How can a small helical protein grip a surface that mixes aliphatic side chains, aromatic rings, histidines and charges? Covering nonpolar groups releases ordered water, but burying a polar group usually costs energy unless it finds a new partner. The target posing this problem is a DinB superfamily protein from Bacteroidota.

Target sequence: MSRKIVENIIVQLRDIQNGKTWYDDNLENKIEPISETQAFERPIPEVHSAAELIYHIWVWRMHAIKLLRGQESKLSIESPENWKSNEALKKMGWKKLKADLRESQTELIAFLSDKNDDYLENNTYKPNHALKYLVEGIIHHDLYHLGQIGITIKLLDMDR

The starting design is a 94-residue minibinder that meets it with helices 1 and 3.

Starting sequence: NDDELEYVRELAVLLYRLMEEMMEIEFELREKESELEEDDDEEIKEEIEDLEEELEDIKQEMEQIVQSGIKSLKDPELKDVIQEVLKIVDKMFD

The predicted pose of the binder on its target:
Amino acid sequence: MSRKIVENIIVQLRDIQNGKTWYDDNLENKIEPISETQAFERPIPEVHSAAELIYHIWVWRMHAIKLLRGQESKLSIESPENWKSNEALKKMGWKKLKADLRESQTELIAFLSDKNDDYLENNTYKPNHALKYLVEGIIHHDLYHLGQIGITIKLLDMDR
Amino acid sequence: NDDELEYVRELAVLLYRLMEEMMEIEFELREKESELEEDDDEEIKEEIEDLEEELEDIKQEMEQIVQSGIKSLKDPELKDVIQEVLKIVDKMFD
């Protein structure tokens, strides 16, 4: 049974989190130097903090994991869980937010590790929507927000 | 250089918003591509083409913003911020 699609997805998920992407950066490299003080700062009101962004990446990964397992999950751009305030995220703590992000990647890769391409192509997360597209969507979602974290960090550094 | 800092903030907000628009359009595009795979519909094909054109227009706008910033900015660290966003966009759409 072919695993070419699954293996490529796993490589991309690893690279985004702590590997080498095609633009030579990853989530761990971006978030590692961020202090607890900086993590919850929006550099300007229009730009999310690092904590807001990694929580947002995490919640969508958890949504995708449930759907991959064939479970129900309701998350939309209107859901209160889509974003959390910096005040709420401070109560959770920067160390916990980073640990949750890492655990979500570990869980996603562990789930995919014993699957073949047929699983992603022949099962759906909603009518006419194969699991392959769900996972590809999560990869792109992570990459866009990795870019936004870069903007947040650079703007914070400019103010320092 | 306070003037360059404020200019970079304005460009960053614009680029940040354009990235959000691209994510929304790409999500809709992915939905339509999945639907097309199950139902070969000419109307869905037209919608996909419209979405692809919109993505290309936004990508070109982001490229123009980055090039304008590179020409205007003197501080290489500020240039690097703006260039990083373009790298992400360019690679995602092959």
């Amino acid at each position: 049974m072919s695993r070419k699609i699954v293996e490529n997805i796993i490589v991309q998920l690893r690279d985004i989190q702590n590997g080498k992407t095609w633009y030579d950066d990853n989530l761990e490299n971006k978030i590692e130097p961020i202090s607890e003080t900086q993590a919850f700062e929006r550099p300007i009101p229009e730009v999310h903090s690092a904590a807001e962004l990694i929580y947002h990446i995490w919640v969508w990964r958890m949504h995708a994991i449930k759907l991959l397992r064939g479970q129900e999950s309701k998350l939309s751009i209107e859901s209160p869980e889509n974003w959390k305030s910096n005040e709420a995220l401070k109560k959770m703590g920067w160390k916990k937010l980073k640990a949750d992000l890492r655990e979500s990647q570990t869980e996603l890769i562990a789930f995919l590790s014993d699957k073949n391409d047929d699983y992603l192509e022949n099962n759906t997360y909603k009518p006419n929507h194969a699991l392959k597209y769900l996972v590809e969507g999560i990869i792109h979602h992570d990459l866009y927000h990795l870019g936004q974290i870069g903007i947040t960090i650079k703007l914070l550094d400019m103010d320092r | 250089n306070d003037d360059e800092l404020e200019y970079v903030r304005e460009l960053a907000v614009l680029l940040y918003r354009l990235m959000e628009e691209m994510m929304e359009i790409e999500f809709e595009l992915r939905e339509k591509e999945s639907e097309l795979e199950e139902d070969d519909d000419e109307e869905i094909k037209e919608e996909i083409e419209d979405l692809e054109e919109e993505l290309e227009d936004i990508k070109q706008e982001m490229e123009q913003i980055v090039q304008s910033g590179i020409k205007s900015l003197k501080d290489p660290e500020l240039k690097d911020v703006i260039q990083e966003v373009l790298k992400i966009v360019d690679k995602m759409f092959d």

All structures and binding effects described here are inferred by computation, not observed in experiments. Every mutation is in the binder, and each trial is built on and compared with the current lead, initially the starting design.

Trial 1. What happens with Tyr16Asp/Val85Met, in helices 1 and 3 respectively?

Prediction: Computed binding goes down. Tyr16 lies against the target's Val47, Gln148 and Ile151 and hydrogen-bonds to His48, including its backbone. The short, charged aspartate only grazes the target's Glu46 and Gln148. Val85 touches the target's Ile151, whereas methionine finds no lasting partner. Both positions give up nonpolar contact, so the decline cannot be assigned to either alone. The starting design stays.

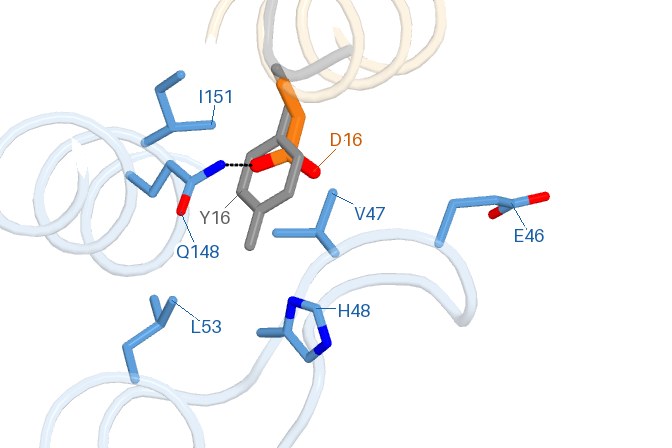
Tyr16Asp near the target's Val47, His48, Gln148 and Ile151, with the old side chain in gray, the new one in orange and target residues in blue. Throughout, dashed lines are the polar contacts of just the one model drawn; the text counts only contacts that most of the models share.

Trial 2. How does Tyr16Asp/Glu38Leu fare, with both mutations in helix 1?

Prediction: This variant is a poorer predicted binder. Asp16 hydrogen-bonds to the target's Gln148, but tyrosine's contacts with Val47, His48 and Ile151 are gone. Leu38 rests against the target's Asn128 just as glutamate does. The larger disturbance is at position 16, though a paired change cannot establish the cause. Neither mutation is kept.

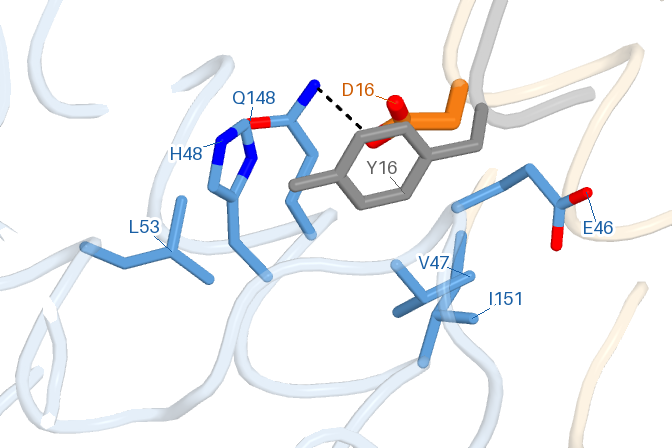
Tyr16Asp beside the target's Glu46, Val47, His48, Gln148 and Ile151.

Trial 3. What does Ile88Met/Met92Leu do in helix 3?

Prediction: Computed binding is essentially unchanged. Met88 keeps isoleucine's contact with the target's Gly147 but leaves Tyr23. Leu92 keeps methionine's contacts with the target's Leu143 and Tyr144 but leaves His140. Both side chains remain hydrophobic and similar in volume, which may be all this patch requires. The current lead stands.

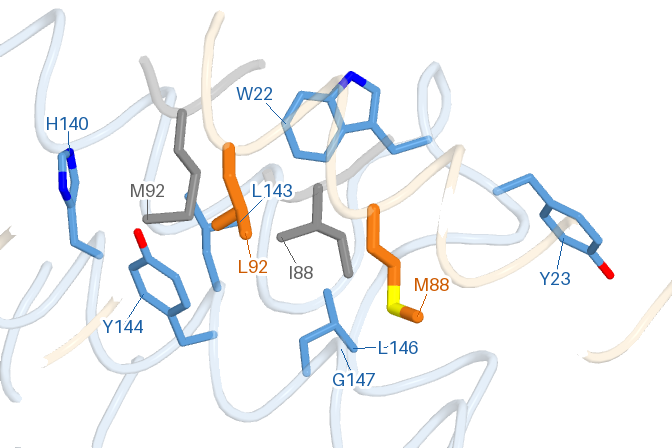
Ile88Met/Met92Leu among the target's Trp22, Tyr23, His140, Leu143, Tyr144 and Gly147.

Trial 4. What follows from Ser34Ala/Met92Leu, in helices 1 and 3 respectively?

Prediction: The pair makes a better predicted binder. Ser34 hydrogen-bonds to the backbone of the target's Asn128 and touches His129 and Tyr133; alanine retains only the His129 contact. Leu92 meets the same target residues as methionine: His140, Leu143 and Tyr144. Elsewhere, the binder's Asp80 gains a salt bridge to the target's Lys154.

The contacts at the mutated positions do not explain the gain. Alanine favors a helix more than serine does, and leucine has less flexibility to lose on binding than methionine, so either could contribute. Both mutations enter the current lead.

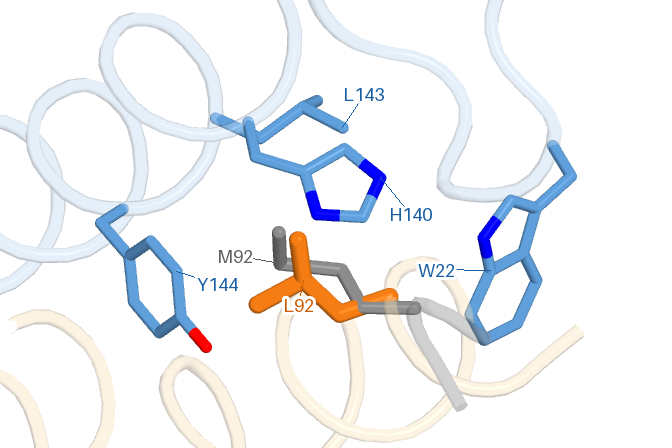
Met92Leu next to the target's Trp22, His140, Leu143 and Tyr144.

Trial 5. What is the effect of Glu37Gln, which removes a charge from helix 1?

Prediction: Computed binding holds level. In the current lead, Glu37 only brushes the target's Tyr133, while glutamine forms a hydrogen bond with it. Such a bond may merely replace one to water, leaving little net benefit. Glutamate stays.

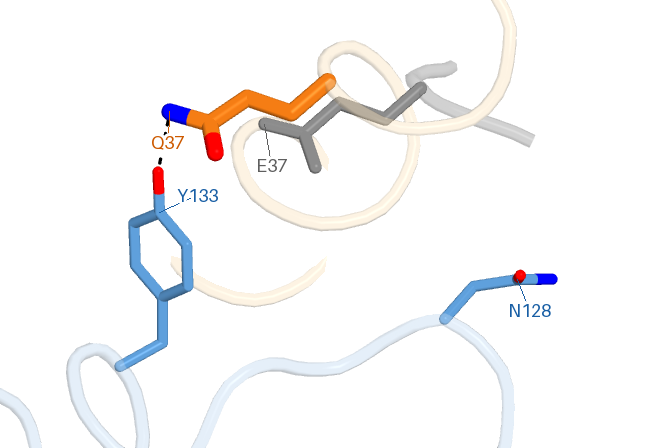
Glu37Gln near the target's Asn128 and Tyr133.

Trial 6. How does Tyr16Leu affect the design?

Prediction: It is expected to be a much weaker binder. Leucine preserves the contacts with the target's Val47, Gln148 and Ile151, but cannot make tyrosine's hydrogen bonds to His48. The salt bridge from the binder's Asp80 to the target's Lys154 also disappears. Hydrophobic contact alone seems insufficient here, where tyrosine offers both a broad ring and a hydroxyl with long reach. The mutation is discarded.

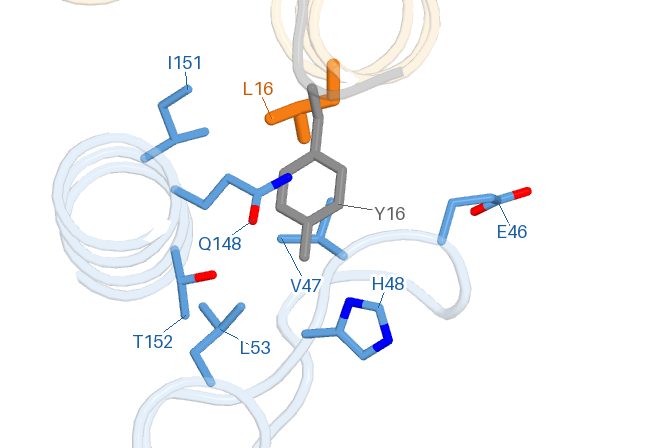
Tyr16Leu amid the target's Val47, His48, Gln148 and Ile151.

Trial 7. What comes of shortening a helix 1 side chain with Glu38Asp?

Prediction: There is no appreciable shift in computed binding. Aspartate keeps both the negative charge and the contact with the target's Asn128, so the extra methylene of glutamate appears to add little. The current lead is unchanged.

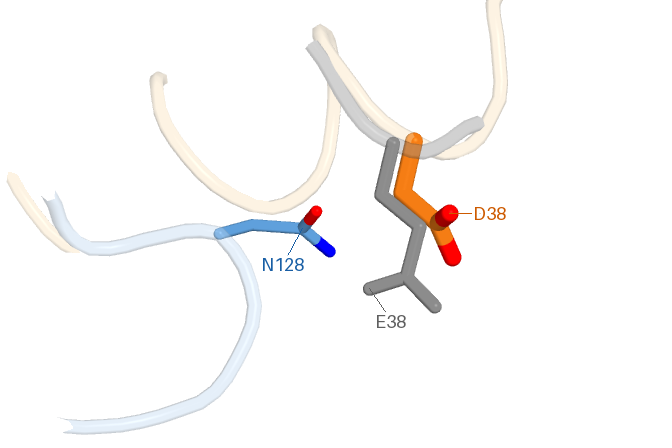
Glu38Asp alongside the target's Asn128.

Trial 8. What does Tyr16Asp do by itself?

Prediction: Computed binding goes down. Aspartate hydrogen-bonds to the target's Gln148 but loses Val47, Ile151 and the bonds to His48. This mutation is therefore harmful in the model without any accompanying change. Aspartate and leucine both lose the link to His48, a plausible common cause. The bond to Gln148 might soften aspartate's decline, but the contacts do not settle why leucine's is steeper. Tyr16 remains.

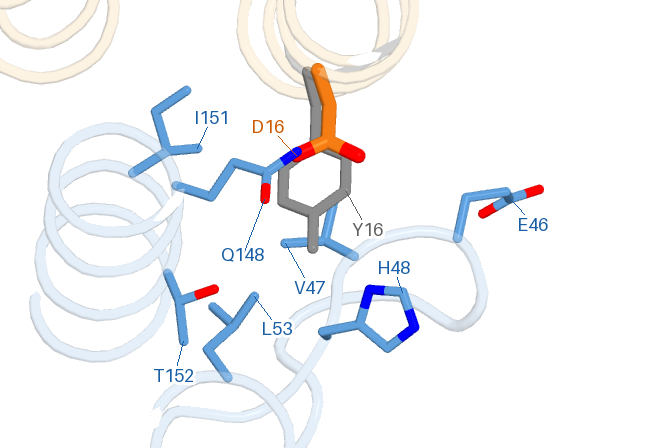
Tyr16Asp with the target's Val47, His48, Gln148 and Ile151 around it.

Trial 9. What results from Ala12Tyr, which enlarges a side chain in helix 1?

Prediction: The design is expected to be a stronger binder. Alanine reaches only the target's Leu155, while tyrosine extends across Ile44, Val47, Ile151 and Leu155. The ring probably fills a hydrophobic hollow that a methyl group leaves mostly open. Its neighbors adjust: the binder's Tyr16 trades contact with the target's Ile151 for contact with His48, and the binder's Met19 gains a backbone hydrogen bond with the target's Tyr144. Tyr12 joins the current lead.

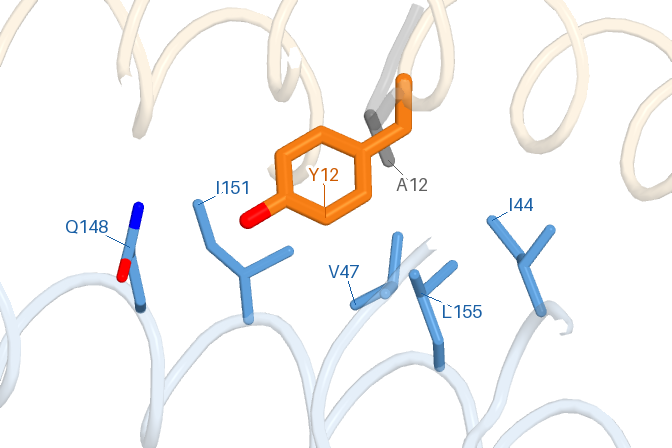
Ala12Tyr facing the target's Ile44, Val47, Gln148, Ile151 and Leu155.

Trial 10. How does Glu33Gln/Ile88Met fare, in helices 1 and 3 respectively?

Prediction: The variant is neither a better nor a poorer predicted binder. Residue 33 scarcely reaches the target's Tyr133, whether charged or neutral. Met88 reproduces isoleucine's contacts with the target's Tyr23, Tyr144 and Gly147, again suggesting tolerance for a similar hydrophobic side chain. Neither mutation is carried forward.

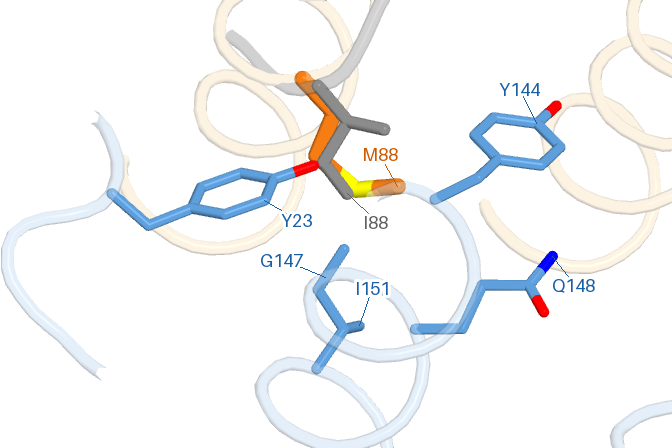
Ile88Met close to the target's Tyr23, Tyr144 and Gly147.

Trial 11. What happens when Met19Tyr puts a ring into helix 1?

Prediction: Computed binding goes down sharply. Both side chains lie against the target's Tyr144 and Gln148, and tyrosine hydrogen-bonds to the Tyr144 backbone, so the local contacts do not account for the drop. Farther away, the binder's Tyr16, Met23 and Glu24 lose nonpolar contact with the target's His48, His141 and Ile77, respectively, although other contacts form. A rigid ring may shift the helix where flexible methionine adapts to the available space. Met19 is retained.

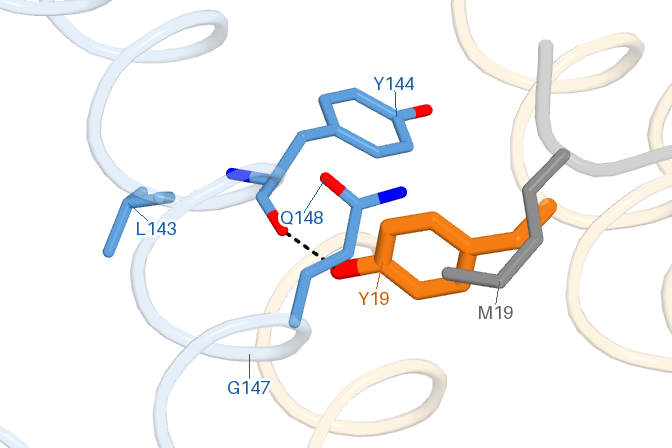
Met19Tyr by the target's Leu143, Tyr144, Gly147 and Gln148.

Trial 12. What is the outcome of Tyr12Ile/Tyr16Phe, a turn apart in helix 1?

Prediction: A poorer predicted binder results. Ile12 still touches the target's Ile44 and Leu155, but not Val47 or Ile151. Phe16 keeps the target's Val47 and Gln148 and picks up Ile151, but loses His48 and has no hydroxyl to bond with it. Less coverage at position 12 and the missing hydrogen bond at 16 are both plausible causes, which this trial cannot separate. Both tyrosines stay.

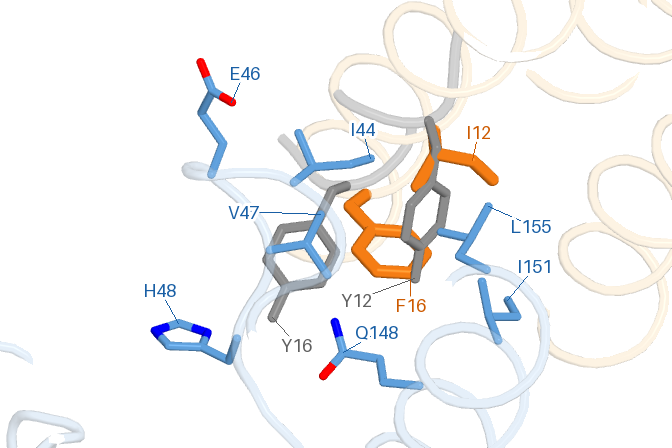
Tyr12Ile/Tyr16Phe opposite the target's Ile44, Val47, His48, Gln148, Ile151 and Leu155.

Trial 13. What does the longer side chain of Ala34Met do in helix 1?

Prediction: Computed binding stays about the same. In the current lead, Ala34 touches the target's His129 and Tyr133, and methionine reaches no additional partner. The binder's Glu31 loses hydrogen bonds with the target's Tyr125 and His129, at no evident net cost. Extra bulk seems tolerated but unrewarded, and alanine remains.

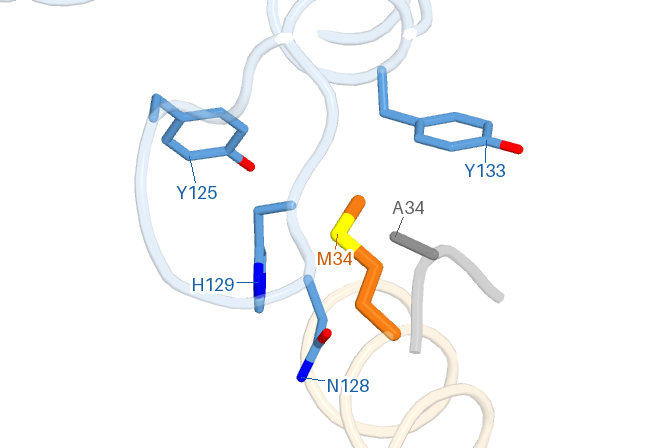
Ala34Met near the target's Tyr125, Asn128, His129 and Tyr133.

Trial 14. How does the design respond to Glu54Gln in helix 2?

Prediction: It is expected to bind about as well as before. Neither side chain makes persistent contact with the target, so removing this charge has no direct interaction to alter. The mutation is not adopted.

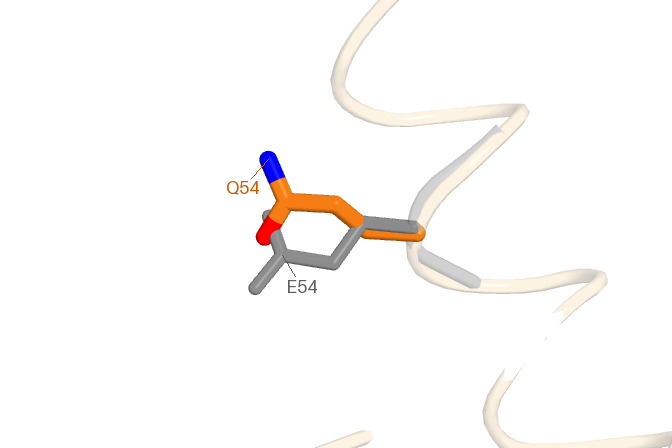
Glu54Gln, with no target residue near enough to be shown.

Trial 15. What follows from Glu37Thr in helix 1?

Prediction: The variant is a comparable predicted binder. Glu37 now rests against the target's Tyr133, and the shorter threonine gives up that contact. The binder's Ala34 also loses touch with the same ring. Together with Glu37Gln, this suggests that position 37 contributes little. The current lead is retained.

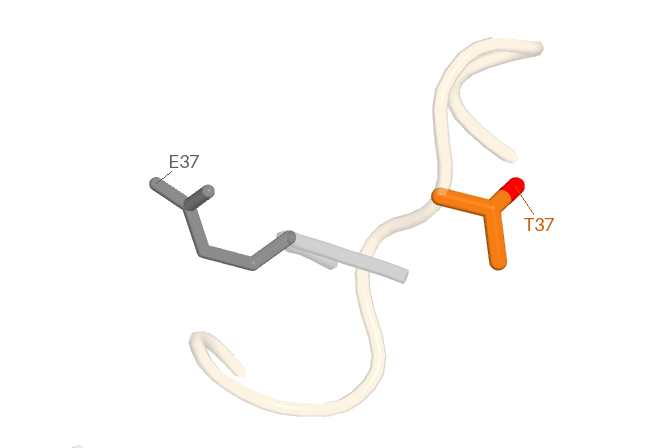
Glu37Thr with the old binder superimposed on the new pose and no target residue near enough to be shown.

Trial 16. What is the effect of Arg9Gln, which removes a positive charge from helix 1?

Prediction: Computed binding hardly moves. Glutamine keeps arginine's contact with the target's Ile44 but loses the salt bridge to Asp159, which the binder's Leu5 now touches. Salt bridges accessible to water often yield little net energy, and that may be the case here. Arg9 stays.

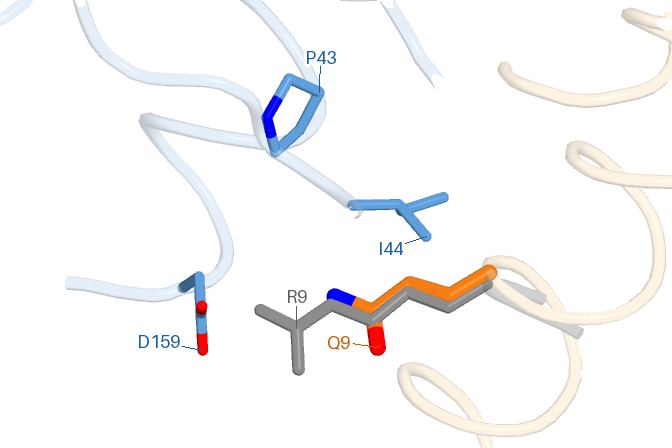
Arg9Gln beside the target's Pro43, Ile44 and Asp159.

The best design overall is the one from trial 9, carrying Ala12Tyr/Ser34Ala/Met92Leu. It is a much better predicted binder than the starting design, and its interface is modelled with confidence.

Final sequence: NDDELEYVRELYVLLYRLMEEMMEIEFELREKEAELEEDDDEEIKEEIEDLEEELEDIKQEMEQIVQSGIKSLKDPELKDVIQEVLKIVDKLFD

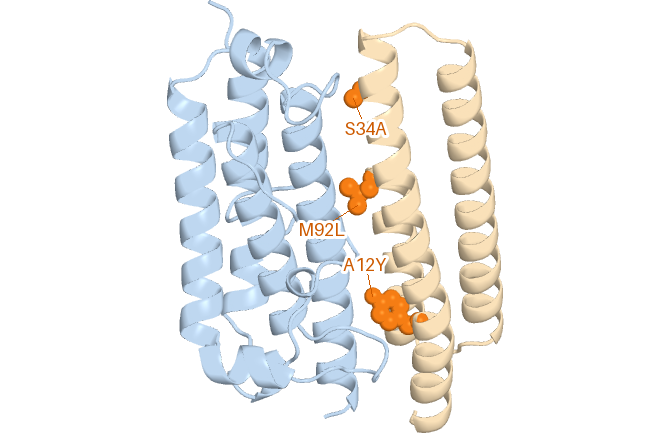
The whole final complex, with the target in pale blue, the binder in pale orange and the side chains that differ from the start as orange spheres.

For this target, the predictions favor an interface anchored by binder positions 12, 16 and 19. Position 12 benefits from a large side chain, tyrosine here, spanning the target's Ile44, Val47, Ile151 and Leu155. Position 16 suits tyrosine, which covers the target's Val47 and Gln148 while hydrogen-bonding to His48. Position 19 suits flexible methionine against the target's Tyr144 and Gln148. Medium-sized hydrophobic residues at binder positions 88 and 92 cover the target's surface around Tyr23, Tyr144 and Gly147, and Ala34 with Leu92 is favored as a pair.

The predictions argue against aspartate or leucine at position 16, tyrosine at 19, and the combination of Ile12 with Phe16. The substitutions tried at binder positions 9, 33, 37 and 54, like aspartate at 38, make little difference, so filling the hydrophobic hollow and preserving the His48 hydrogen bond appear more valuable than adjusting outlying polar contacts.